# Designing a minibinder for a Sphingopyxis host cell attachment protein

The target is the host cell attachment protein from Sphingopyxis sp. Root1497.

Target sequence: MQLPHGAHVAVADGERFVLFRNDGDAAIINLVDAVSPEVETSNRSGASPEVRDLDERGHAAGVAALLNKRVLDNDIEKLLIVADPHTLGVMRGHYHGELEKRLIGEIAKTLTNADTAQIEQAISAA

Starting minibinder: SKEERLVALEIQLTQQIMGALIDLYEEEIREKPNPRFQKYAIEQLAENYEKLIALLKEREEVIKKNRQ

Computed backbone of the complex, before any changes:
Amino acid sequence: MQLPHGAHVAVADGERFVLFRNDGDAAIINLVDAVSPEVETSNRSGASPEVRDLDERGHAAGVAALLNKRVLDNDIEKLLIVADPHTLGVMRGHYHGELEKRLIGEIAKTLTNADTAQIEQAISAA
Amino acid sequence: SKEERLVALEIQLTQQIMGALIDLYEEEIREKPNPRFQKYAIEQLAENYEKLIALLKEREEVIKKNRQ
Repeated sequence: MQLPHGAHVAVADGERFVLFRNDGDAAIINLVDAVSPEVETSNRSGASPEVRDLDERGHAAGVAALLNKRVLDNDIEKLLIVADPHTLGVMRGHYHGELEKRLIGEIAKTLTNADTAQIEQAISAA
Repeated sequence: SKEERLVALEIQLTQQIMGALIDLYEEEIREKPNPRFQKYAIEQLAENYEKLIALLKEREEVIKKNRQ
């Protein structure tokens, strides 16, 4: 896909979140770190599948709430979300209407450990 | 029981979401107050509070069912 200049890219999974901004243009994406507020995470080693699922859902809801805040503060004008299908599913239940208006797409991939070049390539290929 | 455990986990999740909303609200008032976000955060807290009440009632019903 083409990503407009200044668009934000949120990359998340069940434990992590990173926010980027496209400093390039729609043809040549150049992601730079945006200031990423911390989102509370819980990773209880040895936890049951139900507790792990709760922690991941709590993290996903927290990420969505943070993105809602950034959109409502007019800090994010256009937003792309990149996350695994489970995290995306939870986040969708928490989108504010203003976030929905500014959402340009979703990519259902786990890219929180990818470098920026890999993330740029995934967006271009989408 | 599994049903009791799952309802208890849903209660915990609701509380986590309310905590996150409170933290974001506090951050907002310290940095740059925005009435649109403040309204959103308060409305979401109220909605989650209603959900928590409903879950507590569901927990009571599940516990009563399991006494049989």

Every structure and binding effect described here was computed, and nothing was measured.

## Candidate 1: Q44A

Gln44, in the binder's second helix, had no stable contact with the target. With alanine there, predicted affinity was higher, and this candidate became the parent, the base for further replacements. Ala44 made no lasting contact either, so the interface does not explain the gain, though alanine's preference for helices may have helped.

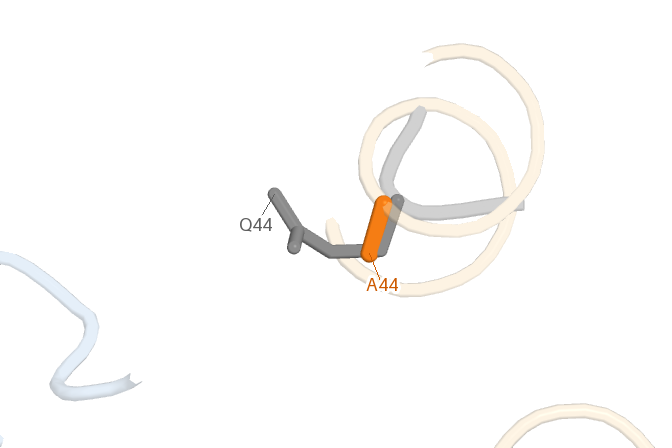
Q44A, with no target residue near enough to draw; close-ups show old side chains in gray, new ones in orange and target residues in blue. The close-ups each come from a single predicted structure, whose polar contacts are dashed; only those that persist from model to model count as bonds in the text.

## Candidate 2: L13F

Leu13, in the binder's first helix, rested against the target's Leu54 and Arg57. Phenylalanine ranked lower and was dropped. Its ring kept those neighbors and also reached Gly58 and Ala61, but broader contact need not mean a better fit: the flat, bulky ring may have suited this surface less well.

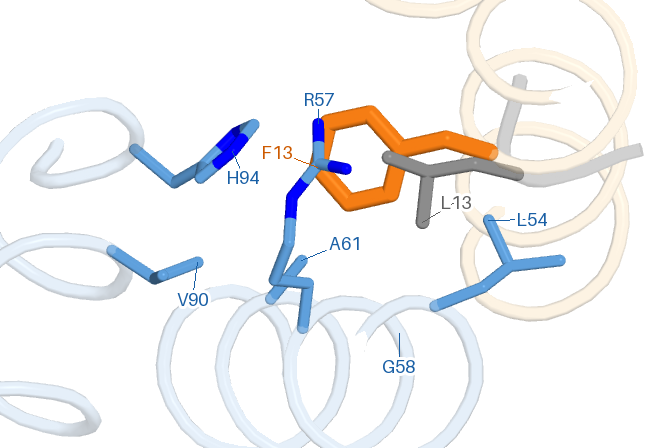
L13F beside the target's Leu54, Arg57, Gly58 and Ala61.

## Candidate 3: E10A + L13N + L24K

In the parent's first helix, Glu10 formed a salt bridge with the target's Arg57, Leu13 touched Leu54 and Arg57, and Leu24 lay against Ala65 and Lys69. The candidate ranked far lower and was discarded. It could not be placed reliably on the target. An acidic group and two hydrophobic side chains had gone together, so this result alone could not assign blame.

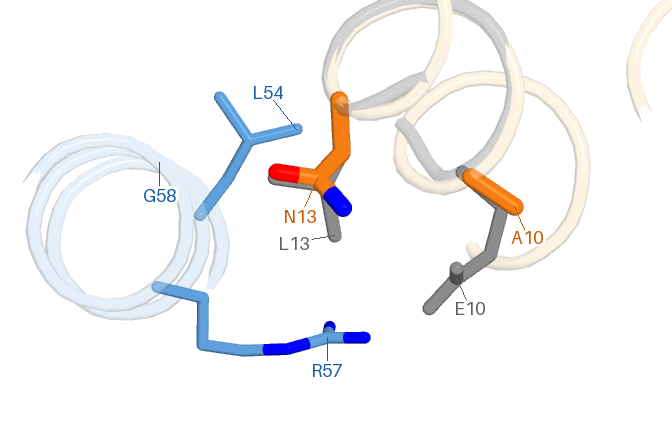
L13N and E10A, overlaid on the parent's pose, near the target's Leu54, Arg57 and Gly58.

## Candidate 4: L24K

This time only the binder's Leu24, which covered the target's Ala65 and Lys69, was changed. Predicted affinity fell sharply, again without a dependable binding pose, and leucine stayed. L24K was therefore enough by itself to cause a drop like the previous one. It probably put a charge on a nonpolar patch, and a positive one beside Lys69.

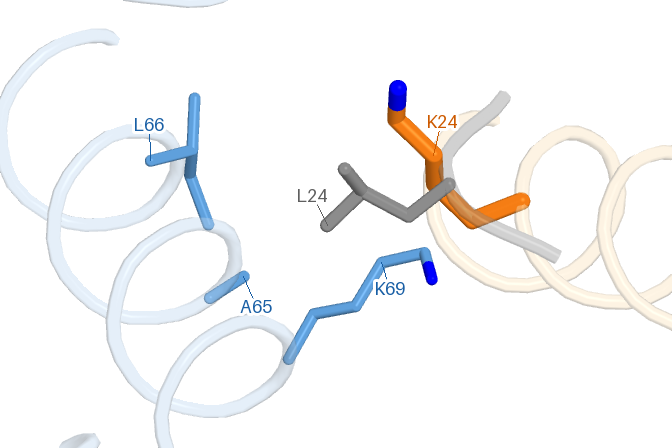
L24K with the target's Ala65, Leu66 and Lys69.

## Candidate 5: Q16R

Gln16, in the binder's first helix, only grazed the target's Leu54 and Gly58. The arginine candidate ranked higher and took over as parent. Arg16 formed a salt bridge with the target's Asp55, hydrogen-bonded to the backbone of Glu40 and lay across Gly58. Its length and positive charge likely let it use an acidic site that glutamine had left unpaired.

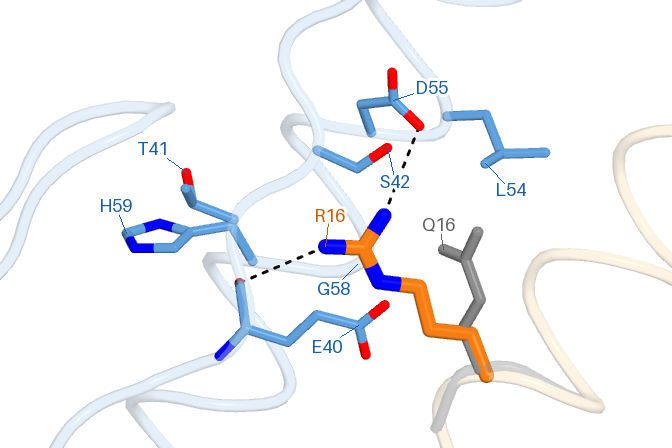
Q16R among the target's Glu40, Leu54, Asp55 and Gly58.

## Candidate 6: L24E

In this parent, Leu24 nestled against the target's Ala65, Leu66 and Lys69. Glutamate gave a much lower predicted affinity and was rejected. No convincing pose emerged, although an acid might in principle pair with Lys69. With both charges faring badly, the likelier problem was the loss of hydrophobic packing.

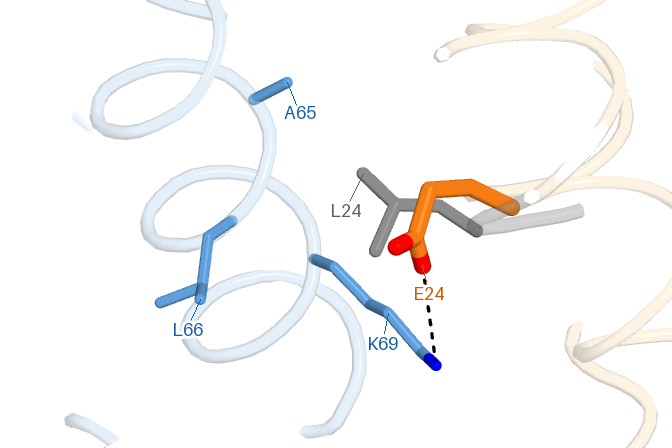
L24E facing the target's Ala65, Leu66 and Lys69.

## Candidate 7: L13I

The binder's Leu13, lying on the target's Leu54 and Arg57, was exchanged for its isomer. The candidate ranked far lower, so the parent stood. Ile13 touched the same residues plus Gly58, which leaves the size of the drop unexplained. Isoleucine branches closer to the backbone, and that may have disturbed how the helices met.

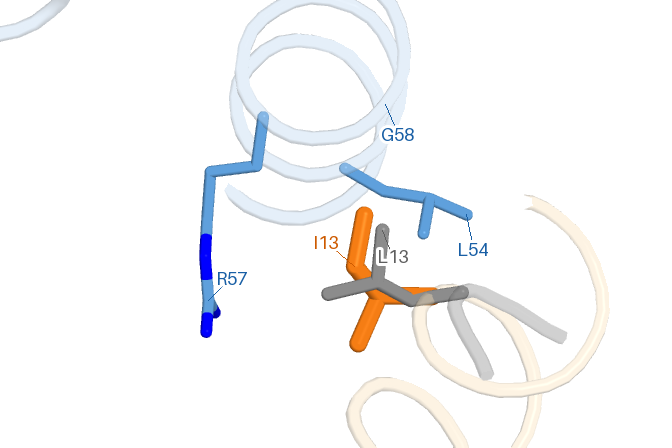
L13I next to the target's Leu54, Arg57 and Gly58.

## Candidate 8: I29L

Ile29, in the binder's first helix, had no regular partner on the target. Predicted affinity was essentially unchanged with leucine, and the replacement was not kept. Leu29 also stayed clear of the target, which probably made the difference in branching unimportant.

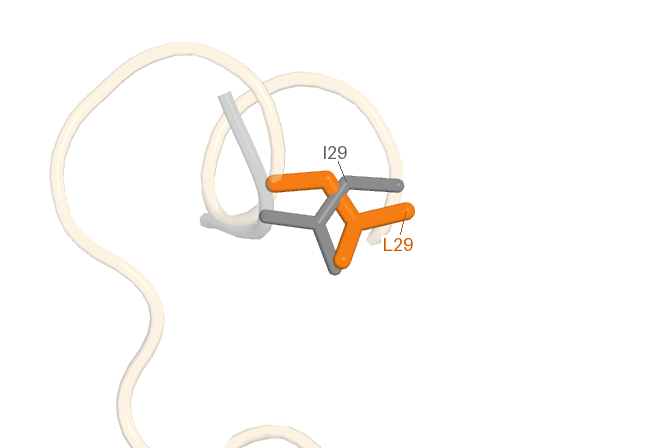
I29L, with no target residue within drawing range.

## Candidate 9: L13H + R16L + E28G

The parent's Leu13 touched the target's Leu54 and Arg57, while Arg16 engaged Glu40, Asp55 and Gly58. Glu28, farther along the first helix, formed a salt bridge with Lys69 but sat near the like-charged Asp73. Together, the replacements ranked much lower and were abandoned.

His13 kept leucine's neighbors, but Leu16 only brushed Leu54 and Asp55, and Gly28 hardly reached Lys69. The binder's Lys32 gained contact with Asp73 and a salt bridge to Asp75. Losing Arg16's polar contacts plausibly hurt, though the three effects cannot be separated.

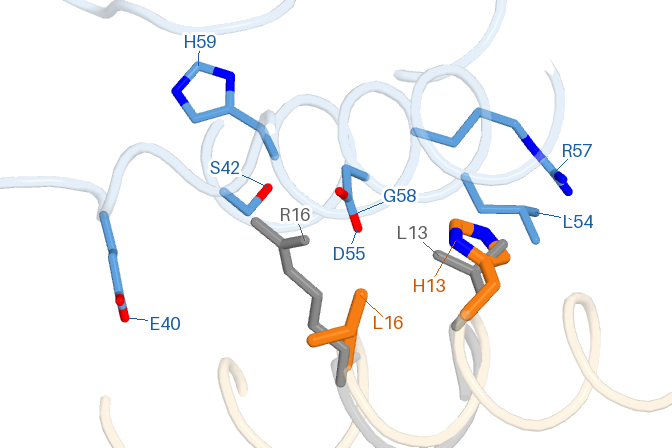
R16L and L13H near the target's Glu40, Leu54, Asp55 and Arg57.

## Candidate 10: L13Y

Tyrosine took the place of the binder's Leu13 against the target's Leu54 and Arg57. Predicted affinity was lower, and leucine was retained. Tyr13 added contact with Gly58 and a hydrogen bond to His94. As with phenylalanine, the extra reach apparently did not make up for a less suitable shape.

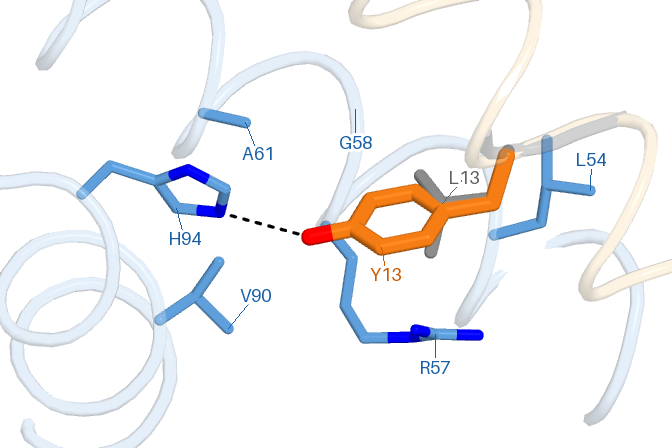
L13Y with the target's Leu54, Arg57, Gly58 and His94.

## Candidate 11: K65R

The binder's Lys65, late in the second helix, held no persistent target contact. Arginine ranked about level with the parent and was not adopted. It preserved the charge and likewise found no partner. Elsewhere, Arg16 lost its hydrogen bond to the backbone of the target's Glu40, suggesting that this bond mattered little.

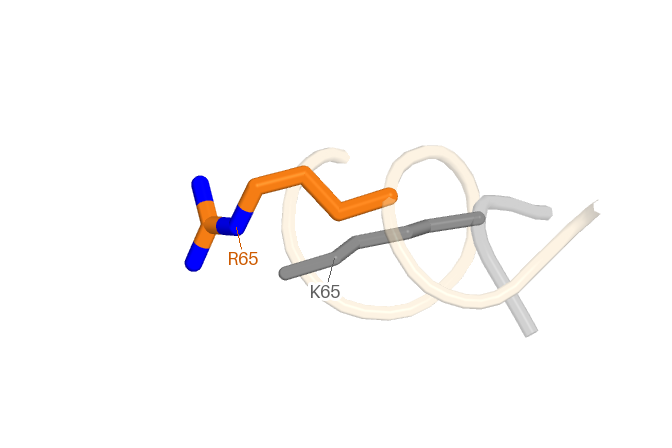
K65R, with no target residue close enough to show.

## Candidate 12: I17L

Ile17, in the binder's first helix, sat on the target's Ala61. Leucine brought a steep fall in predicted affinity and was set aside. Leu17 still touched Ala61, so the contacts offer no clear cause. Packing against such a small side chain may depend on isoleucine's bulk near the backbone.

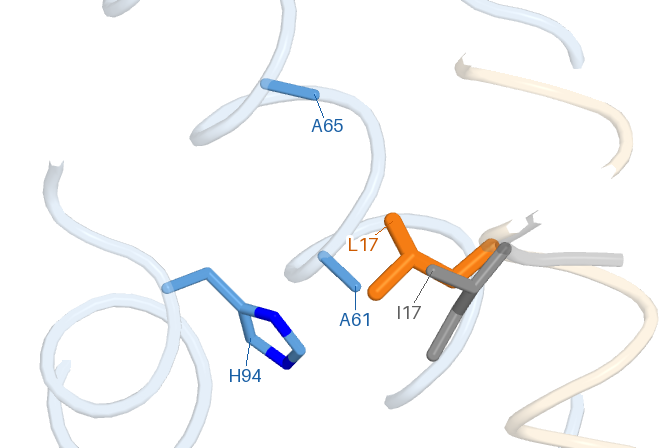
I17L beside the target's Ala61, Ala65 and His94.

## Candidate 13: L6E + L9I + E50K

Early in the first helix, the binder's Leu6 touched the target's Glu50, and Leu9 touched both that residue and Leu54. The binder's own Glu50, in the second helix, had no sustained target contact. This combination ranked higher and became the parent.

Ile9 kept leucine's partners, Glu6 and Lys50 made no lasting contacts, and the binder's Gln12 now met Leu54. Packing around Leu54 may have improved, but no single replacement can be credited.

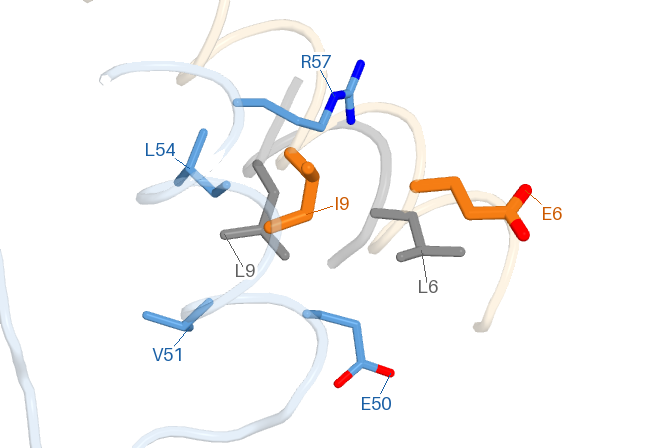
L9I and L6E near the target's Glu50, Val51, Leu54 and Arg57.

## Candidate 14: L13F

Phenylalanine was tried on the new parent, where Leu13 still rested on the target's Leu54 and Arg57. Predicted affinity was again lower, and the parent remained. The ring extended to Gly58 and Ala61 as before. The binder's Ile17 also met His94, while Arg16 came near the target's like-charged Arg44, hinting that the ring shifted its neighbors.

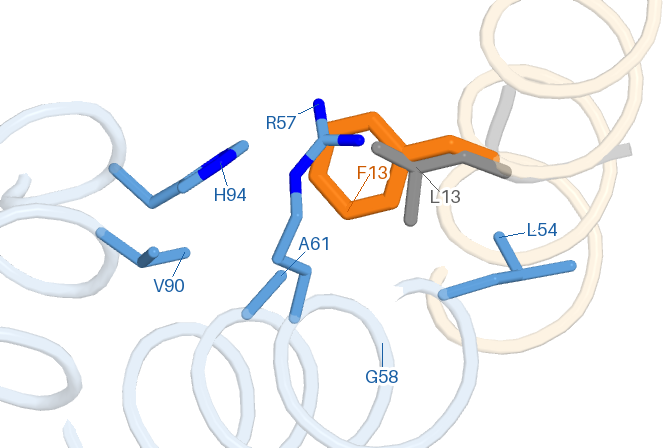
L13F on the updated parent, with the target's Leu54, Arg57, Gly58 and Ala61.

## Candidate 15: E28D

The binder's Glu28 leaned on the target's Lys69 and formed a salt bridge with it, while lying close to the acidic Asp73. The shorter aspartate ranked higher and was carried forward. Asp28 lost the Lys69 contacts and remained near Asp73, so the contacts do not account for the gain. The salt bridge, at least, appeared dispensable.

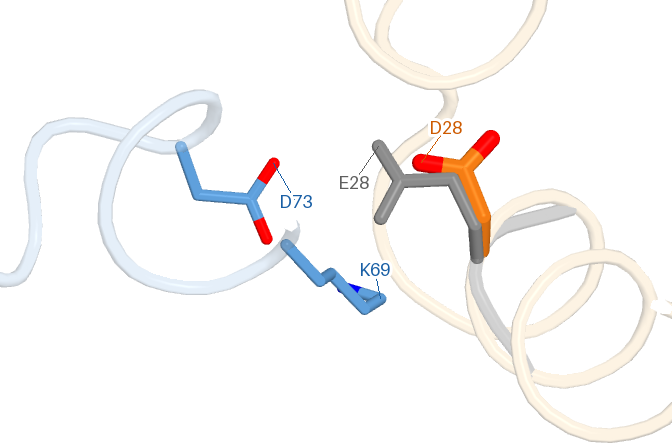
E28D with the target's Lys69 and Asp73.

## Candidate 16: L13G

This replacement removed the binder's Leu13 side chain, which had covered the target's Leu54 and Arg57. Predicted affinity was far lower, and the parent was kept. Gly13 had no stable target contact. Arg16 engaged Asp55 more extensively and Asp28 paired with Lys69, but glycine likely left a gap and loosened the helix.

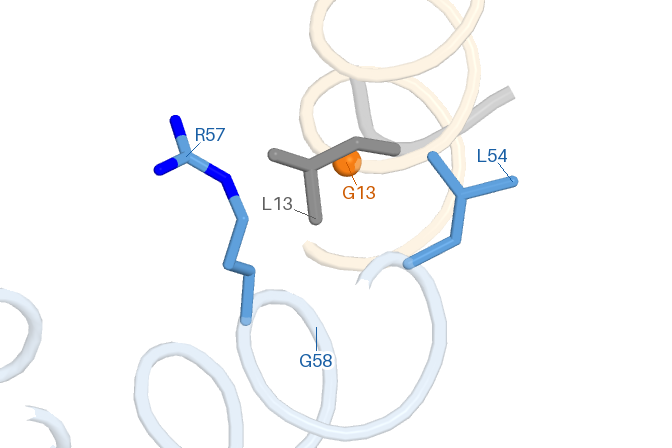
L13G opposite the target's Leu54, Arg57 and Gly58.

## Candidate 17: Y40L

Tyr40, in the binder's second helix, hydrogen-bonded to the target's Asn68 and packed against Asn68, Leu72 and His96. Leucine ranked far lower and was not retained. Leu40 touched the same residues but could not make the hydrogen bond. New contacts from the binder's Ile17 to His94 and Asp28 to Lys69 did not compensate. Tyrosine's hydroxyl, its ring or both probably mattered.

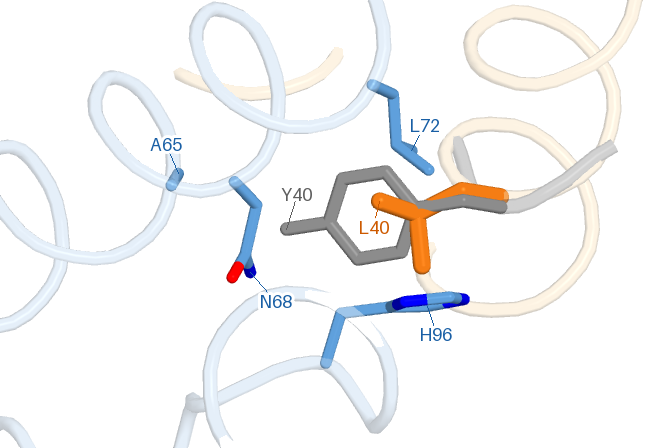
Y40L among the target's Asn68, Leu72 and His96.

## What this target wants from a binder

The best design was candidate 15, carrying L6E + L9I + Q16R + E28D + Q44A + E50K. It ranked far higher than the starting design, with a confidently predicted interface.

Final sequence: SKEEREVAIEIQLTQRIMGALIDLYEEDIREKPNPRFQKYAIEALAENYKKLIALLKEREEVIKKNRQ

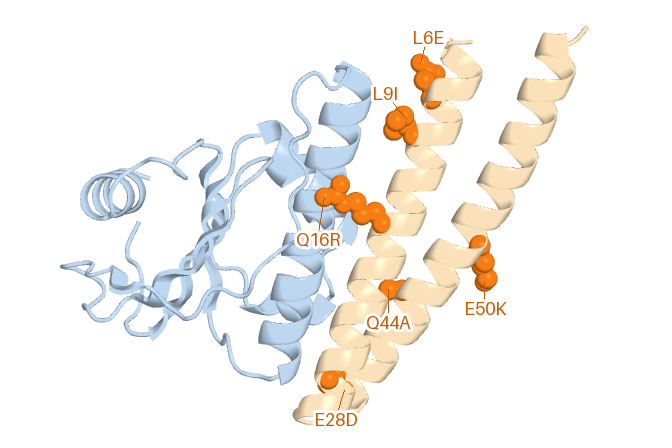
The final complex, with the target in pale blue, the binder in pale orange and side chains that differ from the start as orange spheres.

The predictions favor precisely shaped hydrophobic side chains along the binder's first helix: Leu13 on the target's Leu54 and Arg57, Ile17 on Ala61, and Leu24 on Ala65 and Lys69. They also favor a long, positive Arg16 pairing with the target's Asp55, and an aromatic, hydrogen-bonding Tyr40 at Asn68, Leu72 and His96. Aspartate was preferred to glutamate at binder position 28, for unclear reasons.

Other binder residues supported the modelled interface but were never tested alone. Ile9 and Gln12 touched the target's Leu54, Glu10 paired with Arg57, Asn34 hydrogen-bonded to Asp73 and the Leu72 backbone, Arg36 paired with Glu98, and Phe37 lay on Lys69 and Leu72.

The predictions argue against either charge at binder position 24, aromatic rings or glycine at 13, leucine at 40, and exchanging leucine and isoleucine at 13 or 17. On this surface, side-chain shape appeared to matter more than simply reaching additional residues.